# Changing a nanobody against a histidine phosphatase family protein

A glutamine stands on a strand of the target, a histidine phosphatase family protein from Bacteroidota, beside a helical surface that mixes hydrophobic and charged side chains. The starting nanobody covers both, largely with its second binding loop, CDR2. All structures and effects on binding here are a prediction model's informed guesses, and none is measured.

Target sequence: MRSKKIYILRHGETEFNKRGIVQGKGIDSSLNERGREQRQAFFEAYKNIPFDIVYTSVLKRTVETIQPFLELGIPAEQYEALNEIGWGVHEGRSNAEQGDFFEKALAQWRQGNTDLSLEGGESPNEVQARLKSFTQKLIAGKEETILICSHGRAMRIFLCHLLHYPLSCMDAFPHANTGLYLLHYHNTFSAALYNDISHLTND

Starting nanobody: EVQLVESGGGLVQPGGSLTLSCAASGFTVSSYLMAWYRQAPGKKRELVAFITIGGGTSYMDSVKGRFTISRDNAKNSVYLQMNSLRAEDTAVYYCAAFGVGGGGTSWGQGTLVTVSS

Predicted structure:
Amino acid sequence: MRSKKIYILRHGETEFNKRGIVQGKGIDSSLNERGREQRQAFFEAYKNIPFDIVYTSVLKRTVETIQPFLELGIPAEQYEALNEIGWGVHEGRSNAEQGDFFEKALAQWRQGNTDLSLEGGESPNEVQARLKSFTQKLIAGKEETILICSHGRAMRIFLCHLLHYPLSCMDAFPHANTGLYLLHYHNTFSAALYNDISHLTND
Amino acid sequence: EVQLVESGGGLVQPGGSLTLSCAASGFTVSSYLMAWYRQAPGKKRELVAFITIGGGTSYMDSVKGRFTISRDNAKNSVYLQMNSLRAEDTAVYYCAAFGVGGGGTSWGQGTLVTVSS
């Protein structure tokens, strides 16, 4: 029997976020100045939590977001399973340039058509499939206090997976940049914090 | 059995260039987050640059545009190309690998870079 505390954090703001440009797993962007301020605010709030390990995607914006924890010497591992959803041919284009294709895909997913992907991209079912093996590692490991830094759409799918919601419900899990979910695991997952951004607004 | 061996440090004039090398054994460099750190006398060790499993790179502000981290998978090595060197770049430079063998950070023994006229 292992109890775990799992902190799941969305990466800090990138210039693509600020400009409304779709990133996906194919865009390897860096944090902008606001994103670096957000990471510092998160670090100041959580630096004394005894994290056993940090997991990130293989995209540098997630590593940059938790970079201060690397400087503390906390172990870190990267997993492709934690990458953002692939948006295919739409990556690098603004939301305005994409017209209604993006919103039509989101509407289909909300109606349960989660095998649908954009051209060259991934479906929510495909993202969930790669997260299943990571979840098995997460549960089976000896680590008890874990920080995970991932991406907005990937985290919505992950939360559905961990909490046993249909993927059609993924939009019930909003994210700000550096928004935090805290889950407790004891044979099953339960949520303790829900898109918490208190580190960004505390005096 | 995990080892990181840095080389390529030395004395260089301001404005000069050096290439640091980090030869890894006991693991595959492309499978882990790899980084260069430096430590100047009396200062804390600081992160200089990293390269992700996917090849993405990131740099501290003071070296951005002057330093380049790269990886050669065939030689199982990571490099730091340092151009336009300044006196404040004087430090011992360390190669680091994160999470090898499920453990903490693995460090090399360091290579000294001195930027002086």

Residues are numbered sequentially along each chain, without an antibody numbering scheme. Each candidate is made from the parent, the best design so far, and compared with it.

## G54Y/G103W

Binder Gly54 in CDR2 grazes target Val58, and Gly103 in CDR3 grazes target Pro75. Does G54Y/G103W reduce predicted affinity?

Prediction: Yes, sharply. Tyr54 rests against Val58, while Trp103 still hardly reaches Pro75. The loops may not tolerate the added bulk or lost flexibility, but neither change is tested alone.

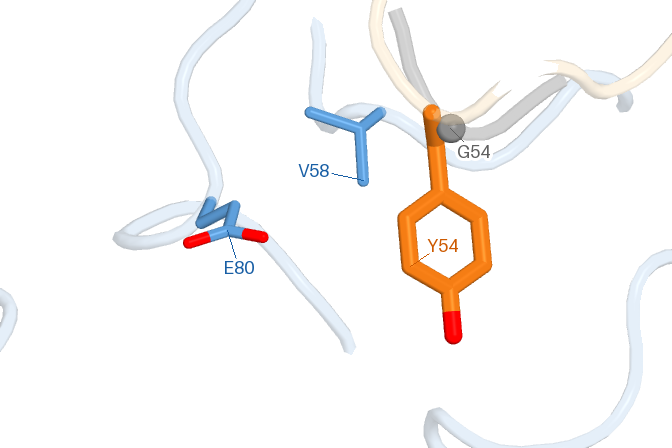
G54Y near target Val58 and Glu80, with the old side chain gray, the new one orange and target residues blue. Each close-up shows one of several predicted models, with close polar atoms joined by dashes; the description keeps to bonds found in a majority of the models.

## T52Q

Binder Thr52 in CDR2 hydrogen-bonds to the target's Val58 backbone and lies against its Lys60 and Gln78. Can T52Q out-bind the parent in the model?

Prediction: No, it falls far short. No reliable binding pose emerges. Glutamine is probably too long for the space that threonine fills.

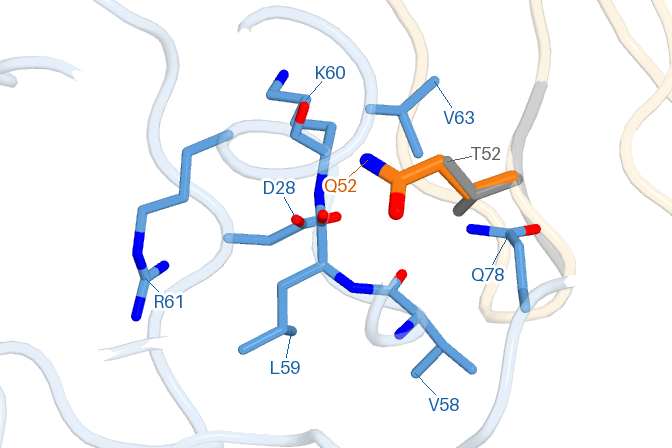
T52Q overlaid on the parent's pose, near target Val58, Lys60 and Gln78.

## L33I/G56T/F98I

Binder Leu33 in CDR1 contacts target Val63 and Gln78, Gly56 in CDR2 brushes target Asp28 and Lys60, and Phe98 in CDR3 leans on target Leu70. Is L33I/G56T/F98I expected to bind more strongly?

Prediction: No, much more weakly. The model cannot place it confidently. All three new side chains branch next to the backbone, which may spoil the fit.

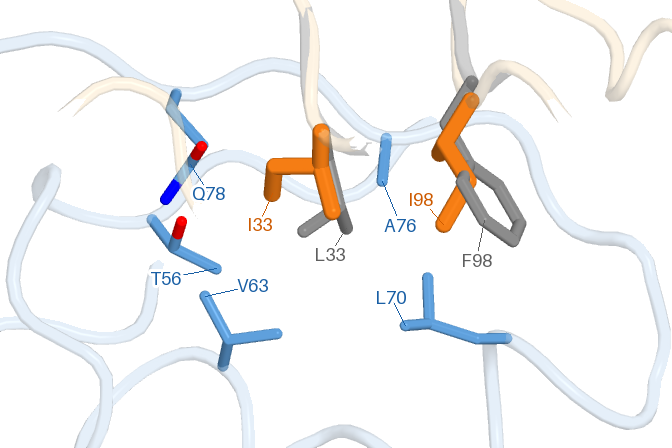
L33I and F98I overlaid on the parent's pose, near target Val63, Leu70 and Gln78.

## G54S/V100T/G101R

Binder Gly54 only skims target Val58, while Val100 and Gly101 in CDR3 make no lasting contact. Is the computed effect of G54S/V100T/G101R enhancing, neutral or detrimental?

Prediction: Enhancing, and this candidate becomes the parent. Ser54 nestles against Val58 and hydrogen-bonds to its backbone. Thr100 and Arg101 find no steady partner, so the small hydroxyl side chain is a plausible explanation, though its effect is not isolated.

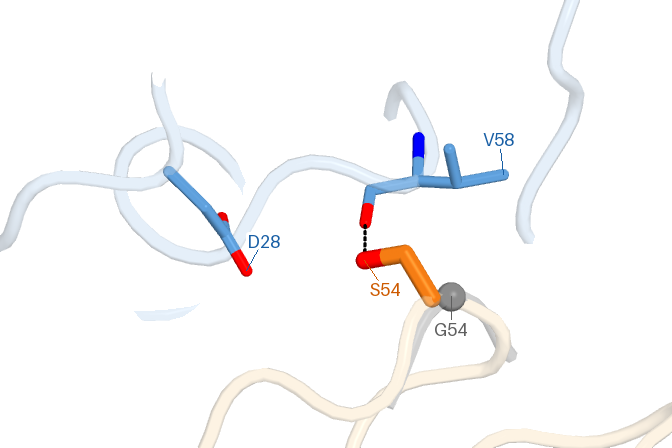
G54S near target Asp28 and Val58.

## F50Y/G99R

Binder Phe50 in CDR2 covers target Lys60, Val63 and Glu64, and Gly99 in CDR3 hydrogen-bonds with target Ala76, backbone to backbone. Where does the model put F50Y/G99R: stronger binder, weaker binder or no change?

Prediction: Weaker binder. Tyr50 hydrogen-bonds to target Gln67 and the Glu64 backbone but leaves Lys60. Arg99 forms salt bridges with target Glu77 and Glu143, but loses the Ala76 bond and approaches the target's like-charged Lys137. These costs may outweigh the new bonds.

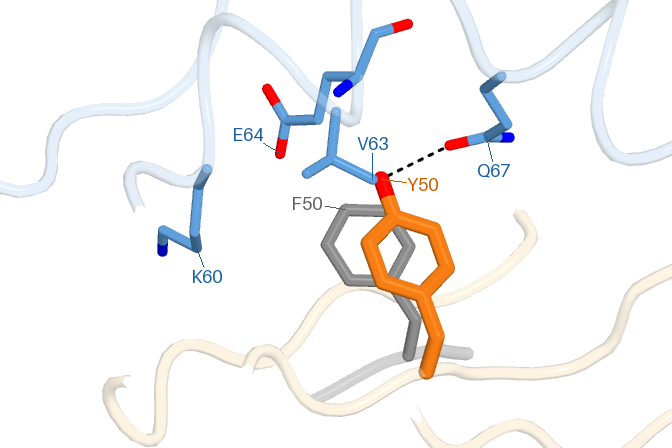
F50Y near target Lys60, Val63, Glu64 and Gln67.

## G56D/T57W/G99Y

Binder Gly56 lightly touches target Asp28 and Lys60, while the backbones of Thr57 and Gly99 bond to target Lys60 and Ala76, respectively. Does G56D/T57W/G99Y lower modelled affinity?

Prediction: Yes, greatly. The pose becomes uncertain. Large rings might disturb the backbone bonds, and Asp56 might repel Asp28.

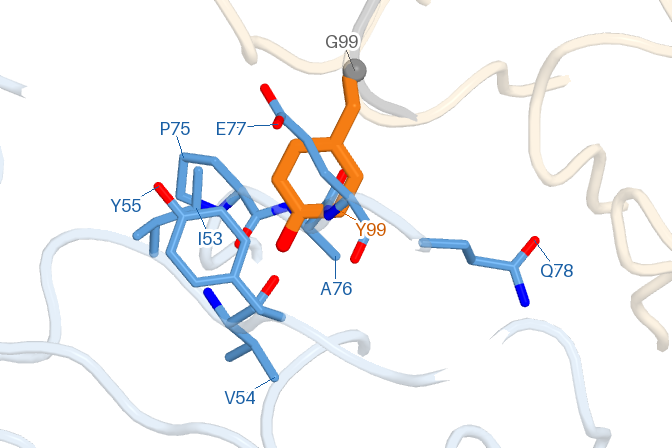
G99Y overlaid on the parent's pose, near target Pro75, Ala76 and Glu77.

## Y32V/T105S

Binder Tyr32 in CDR1 has no steady target contact, and Thr105 in CDR3 just reaches target Pro75. Can Y32V/T105S be expected to out-bind the parent?

Prediction: Yes, it can, and both changes carry forward. Val32 grazes target Gln78, and Ser105 grazes target Gly73. Binder Leu33 and Leu47 lose their packing against target Gln78 and Glu71, respectively, and Thr52 loses its bond to target Val58. The contacts do not explain the gain.

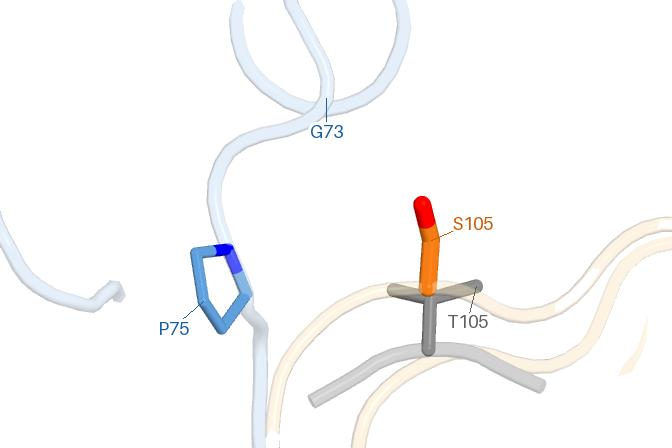
T105S near target Gly73 and Pro75.

## S58R/F98Y

Binder Ser58 in CDR2 hydrogen-bonds to target Glu64, and Phe98 rests on target Leu70. Is S58R/F98Y a stronger binder in the model?

Prediction: No, a far weaker one, with no dependable pose. Arginine could complement glutamate's charge, but may be too large to replace serine here. This pair alone cannot show which change is responsible.

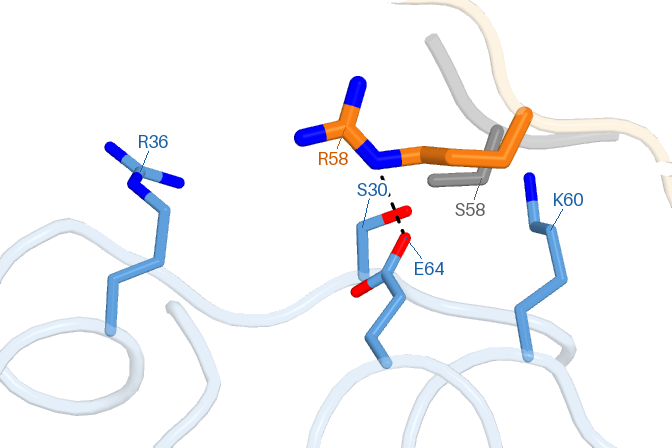
S58R near target Arg36, Lys60 and Glu64.

## G56Y/G99S

Binder Gly56 brushes target Asp28, and Gly99 pairs with the target's Ala76 backbone. Is G56Y/G99S enhancing, neutral or detrimental for predicted affinity?

Prediction: Detrimental. Tyr56 hydrogen-bonds to target Glu64 and Ser99 to target Glu77, but the Ala76 bond disappears. The pose shifts, and binder Leu33, Tyr37 and Leu47 lose or exchange contacts. The new bonds seem to come at the expense of the overall fit.

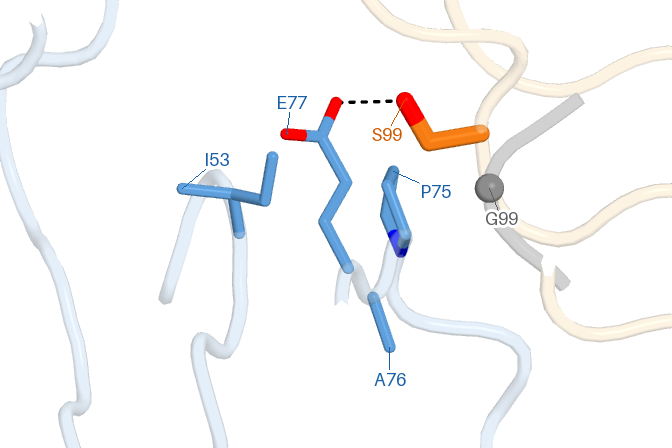
G99S near target Ala76 and Glu77.

## S54M

Binder Ser54 touches target Val58 and hydrogen-bonds to its backbone. Does the model class S54M as stronger, weaker or unchanged?

Prediction: Much weaker. Met54 still touches Val58 but makes no hydrogen bond. This single change suggests that serine's hydroxyl, its small size or both matter here.

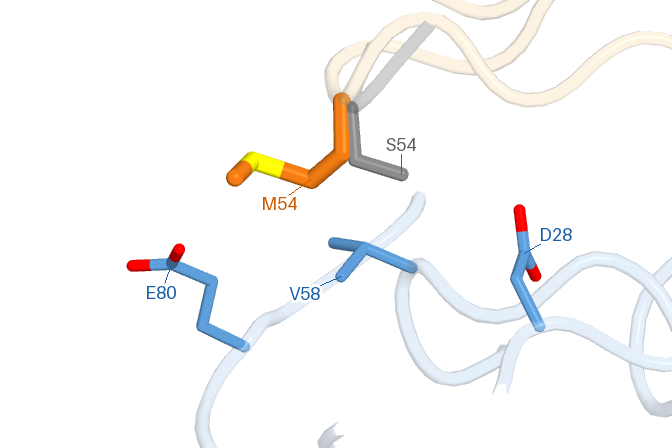
S54M near target Asp28, Val58 and Glu80.

## F50L/G56H/G104K

Binder Phe50 spans target Lys60, Val63 and Glu64, while Gly56 skims target Asp28 and Gly104 in CDR3 skims target Pro75. Does F50L/G56H/G104K reduce computed affinity?

Prediction: Yes, severely. No convincing pose is found. Leucine may cover the helix less well than a flat ring, and replacing either glycine could add crowding.

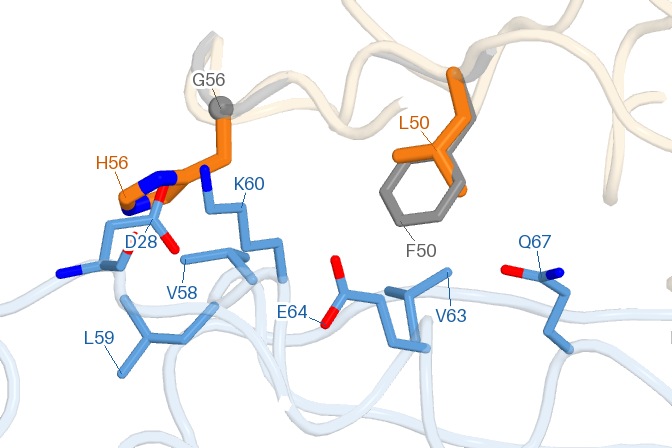
F50L and G56H overlaid on the parent's pose, near target Asp28, Lys60, Val63 and Glu64.

## G56N/F98I/G99M

Binder Gly56 grazes target Asp28, Phe98 meets target Leu70, and Gly99 bonds to the target's Ala76 backbone. Can G56N/F98I/G99M beat the parent's predicted binding?

Prediction: No, it falls far below, and its placement is unresolved. The loops may need their glycines, or Leu70 an aromatic partner, but these possibilities are not separated.

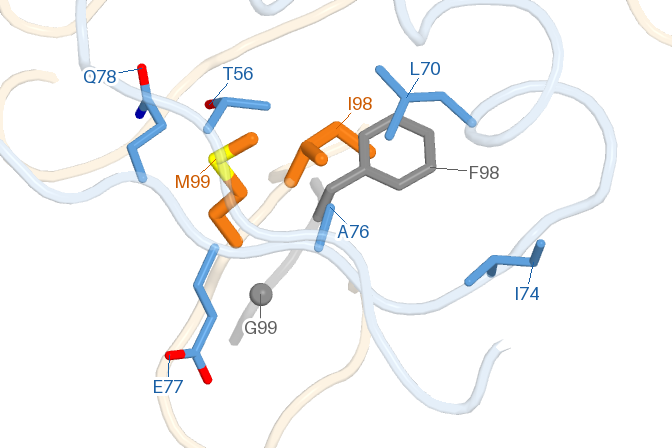
F98I and G99M near target Leu70, Ala76 and Glu77.

## L33S/S54V

Binder Leu33 sits against target Val63, and Ser54 bonds to the target's Val58 backbone. Is L33S/S54V predicted to bind more tightly?

Prediction: No, far less tightly, and without a reliable pose. Ser33 offers less hydrophobic surface and Val54 has no hydroxyl, so each could give up a useful interaction.

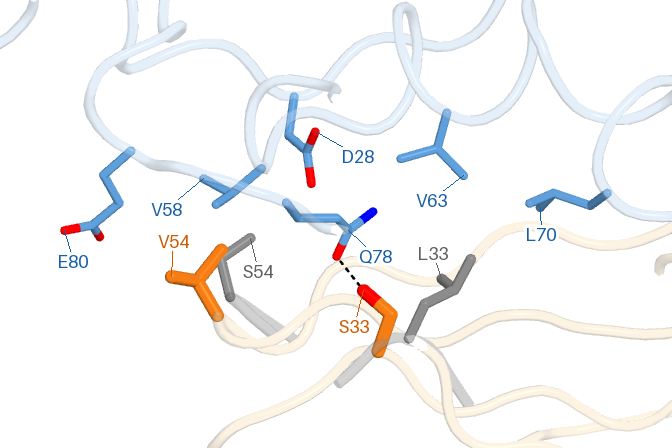
L33S and S54V near target Val58, Val63 and Gln78.

## V32A

Binder Val32 makes only glancing contact with target Gln78. Is the modelled effect of V32A enhancing, neutral or detrimental?

Prediction: About neutral, so the parent keeps Val32. Ala32 touches Gln78 just as lightly, suggesting that valine's extra methyl groups contribute little.

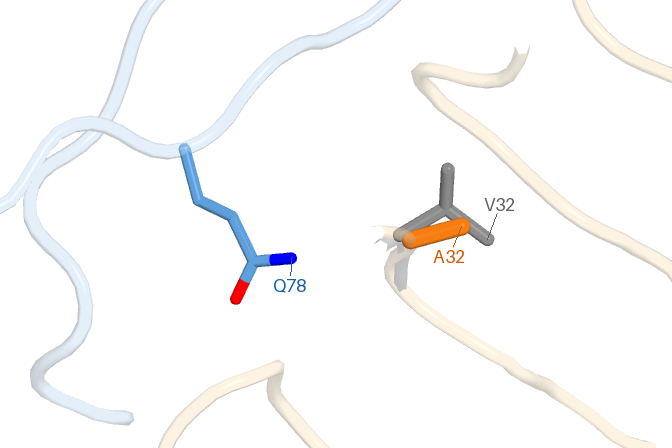
V32A near target Gln78.

## S58Y

Binder Ser58 lies against target Glu64 and hydrogen-bonds to it. Should S58Y be expected to bind more strongly, more weakly or the same?

Prediction: Far more weakly. Tyr58 keeps the contact but loses the bond. Its hydroxyl probably sits too far from the backbone to stand in for serine's.

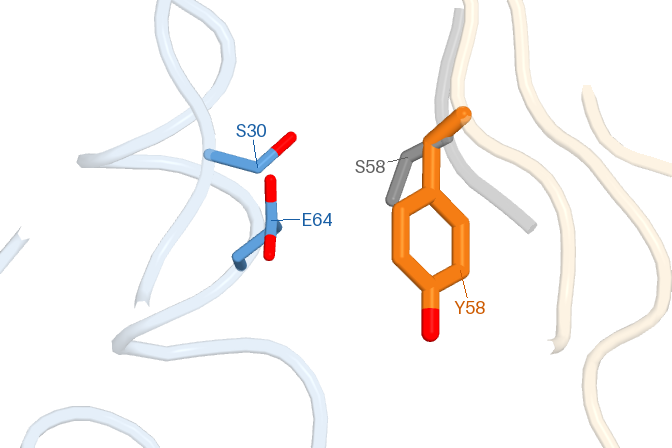
S58Y near target Ser30 and Glu64.

## F98Y

Binder Phe98 sets its ring against target Leu70. Does F98Y alone reduce predicted affinity?

Prediction: No, it raises it, and this candidate becomes the parent. Tyr98 keeps the packing, hydrogen-bonds to the Leu70 backbone and reaches target Ala76, while binder Leu47 regains target Glu71. The hydroxyl appears to add an anchor without sacrificing the ring. This also points to S58R as the trouble in S58R/F98Y.

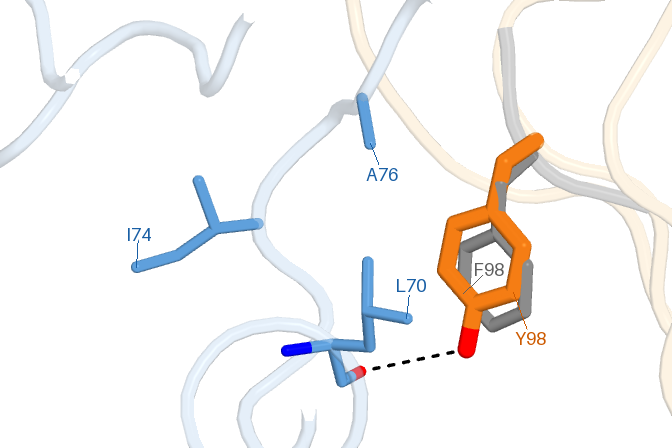
F98Y near target Leu70, Ile74 and Ala76.

## I53N/Y98F

Binder Ile53 in CDR2 contacts target Val58 and Gln78, bonding to the latter through its own backbone. Tyr98 bonds to target Leu70 and touches target Ala76. Can I53N/Y98F out-bind the parent in the model?

Prediction: No, it falls far short. Asn53 keeps both neighbors but loses the hydrogen bond, and Phe98 retains only Ala76. Undoing F98Y probably explains part of the drop, and a polar side chain at 53 may add to it.

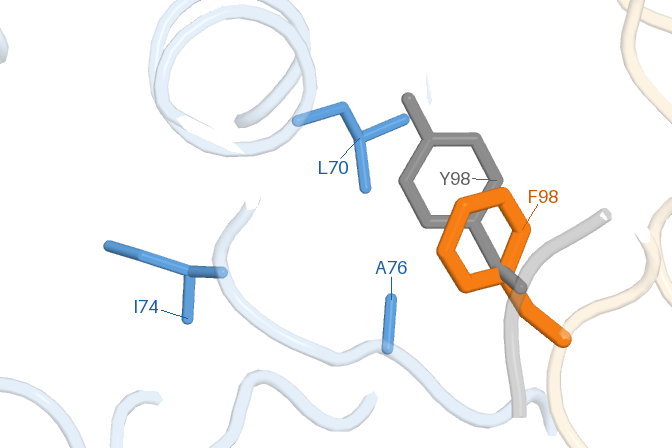
Y98F near target Leu70, Ile74 and Ala76.

## What does this target want from a binder?

The best design carries Y32V/G54S/F98Y/V100T/G101R/T105S. It is predicted to bind far better than the starting nanobody, with a confidently modelled interface.

Final nanobody: EVQLVESGGGLVQPGGSLTLSCAASGFTVSSVLMAWYRQAPGKKRELVAFITISGGTSYMDSVKGRFTISRDNAKNSVYLQMNSLRAEDTAVYYCAAYGTRGGGSSWGQGTLVTVSS

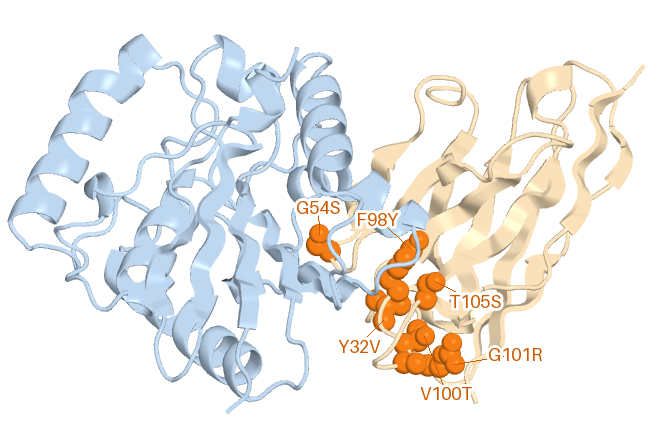
The final complex, with the target pale blue, the binder pale orange and side chains that differ from the start as orange spheres.

The predictions favor a closely fitted CDR2. Binder Phe50 covers target Lys60, Val63 and Glu64, compact Thr52 and hydrophobic Ile53 meet target Gln78, and the Thr57 backbone holds target Lys60. Binder Leu33 and the framework's Tyr37 and Leu47 extend the packing along the helix.

They also favor hydroxyls with suitable reach: serine at binder position 54 for the target's Val58 backbone, serine at 58 for its Glu64, and tyrosine at 98 for its Leu70 backbone.

They argue against longer side chains at binder positions 52, 54 and 58. Keeping Leu33, Phe50, Ile53, Gly56 and Gly99 also looks prudent, although these are only replaced alongside other changes. New salt bridges or hydrogen bonds appear to be a poor trade when they displace existing backbone bonds and packing.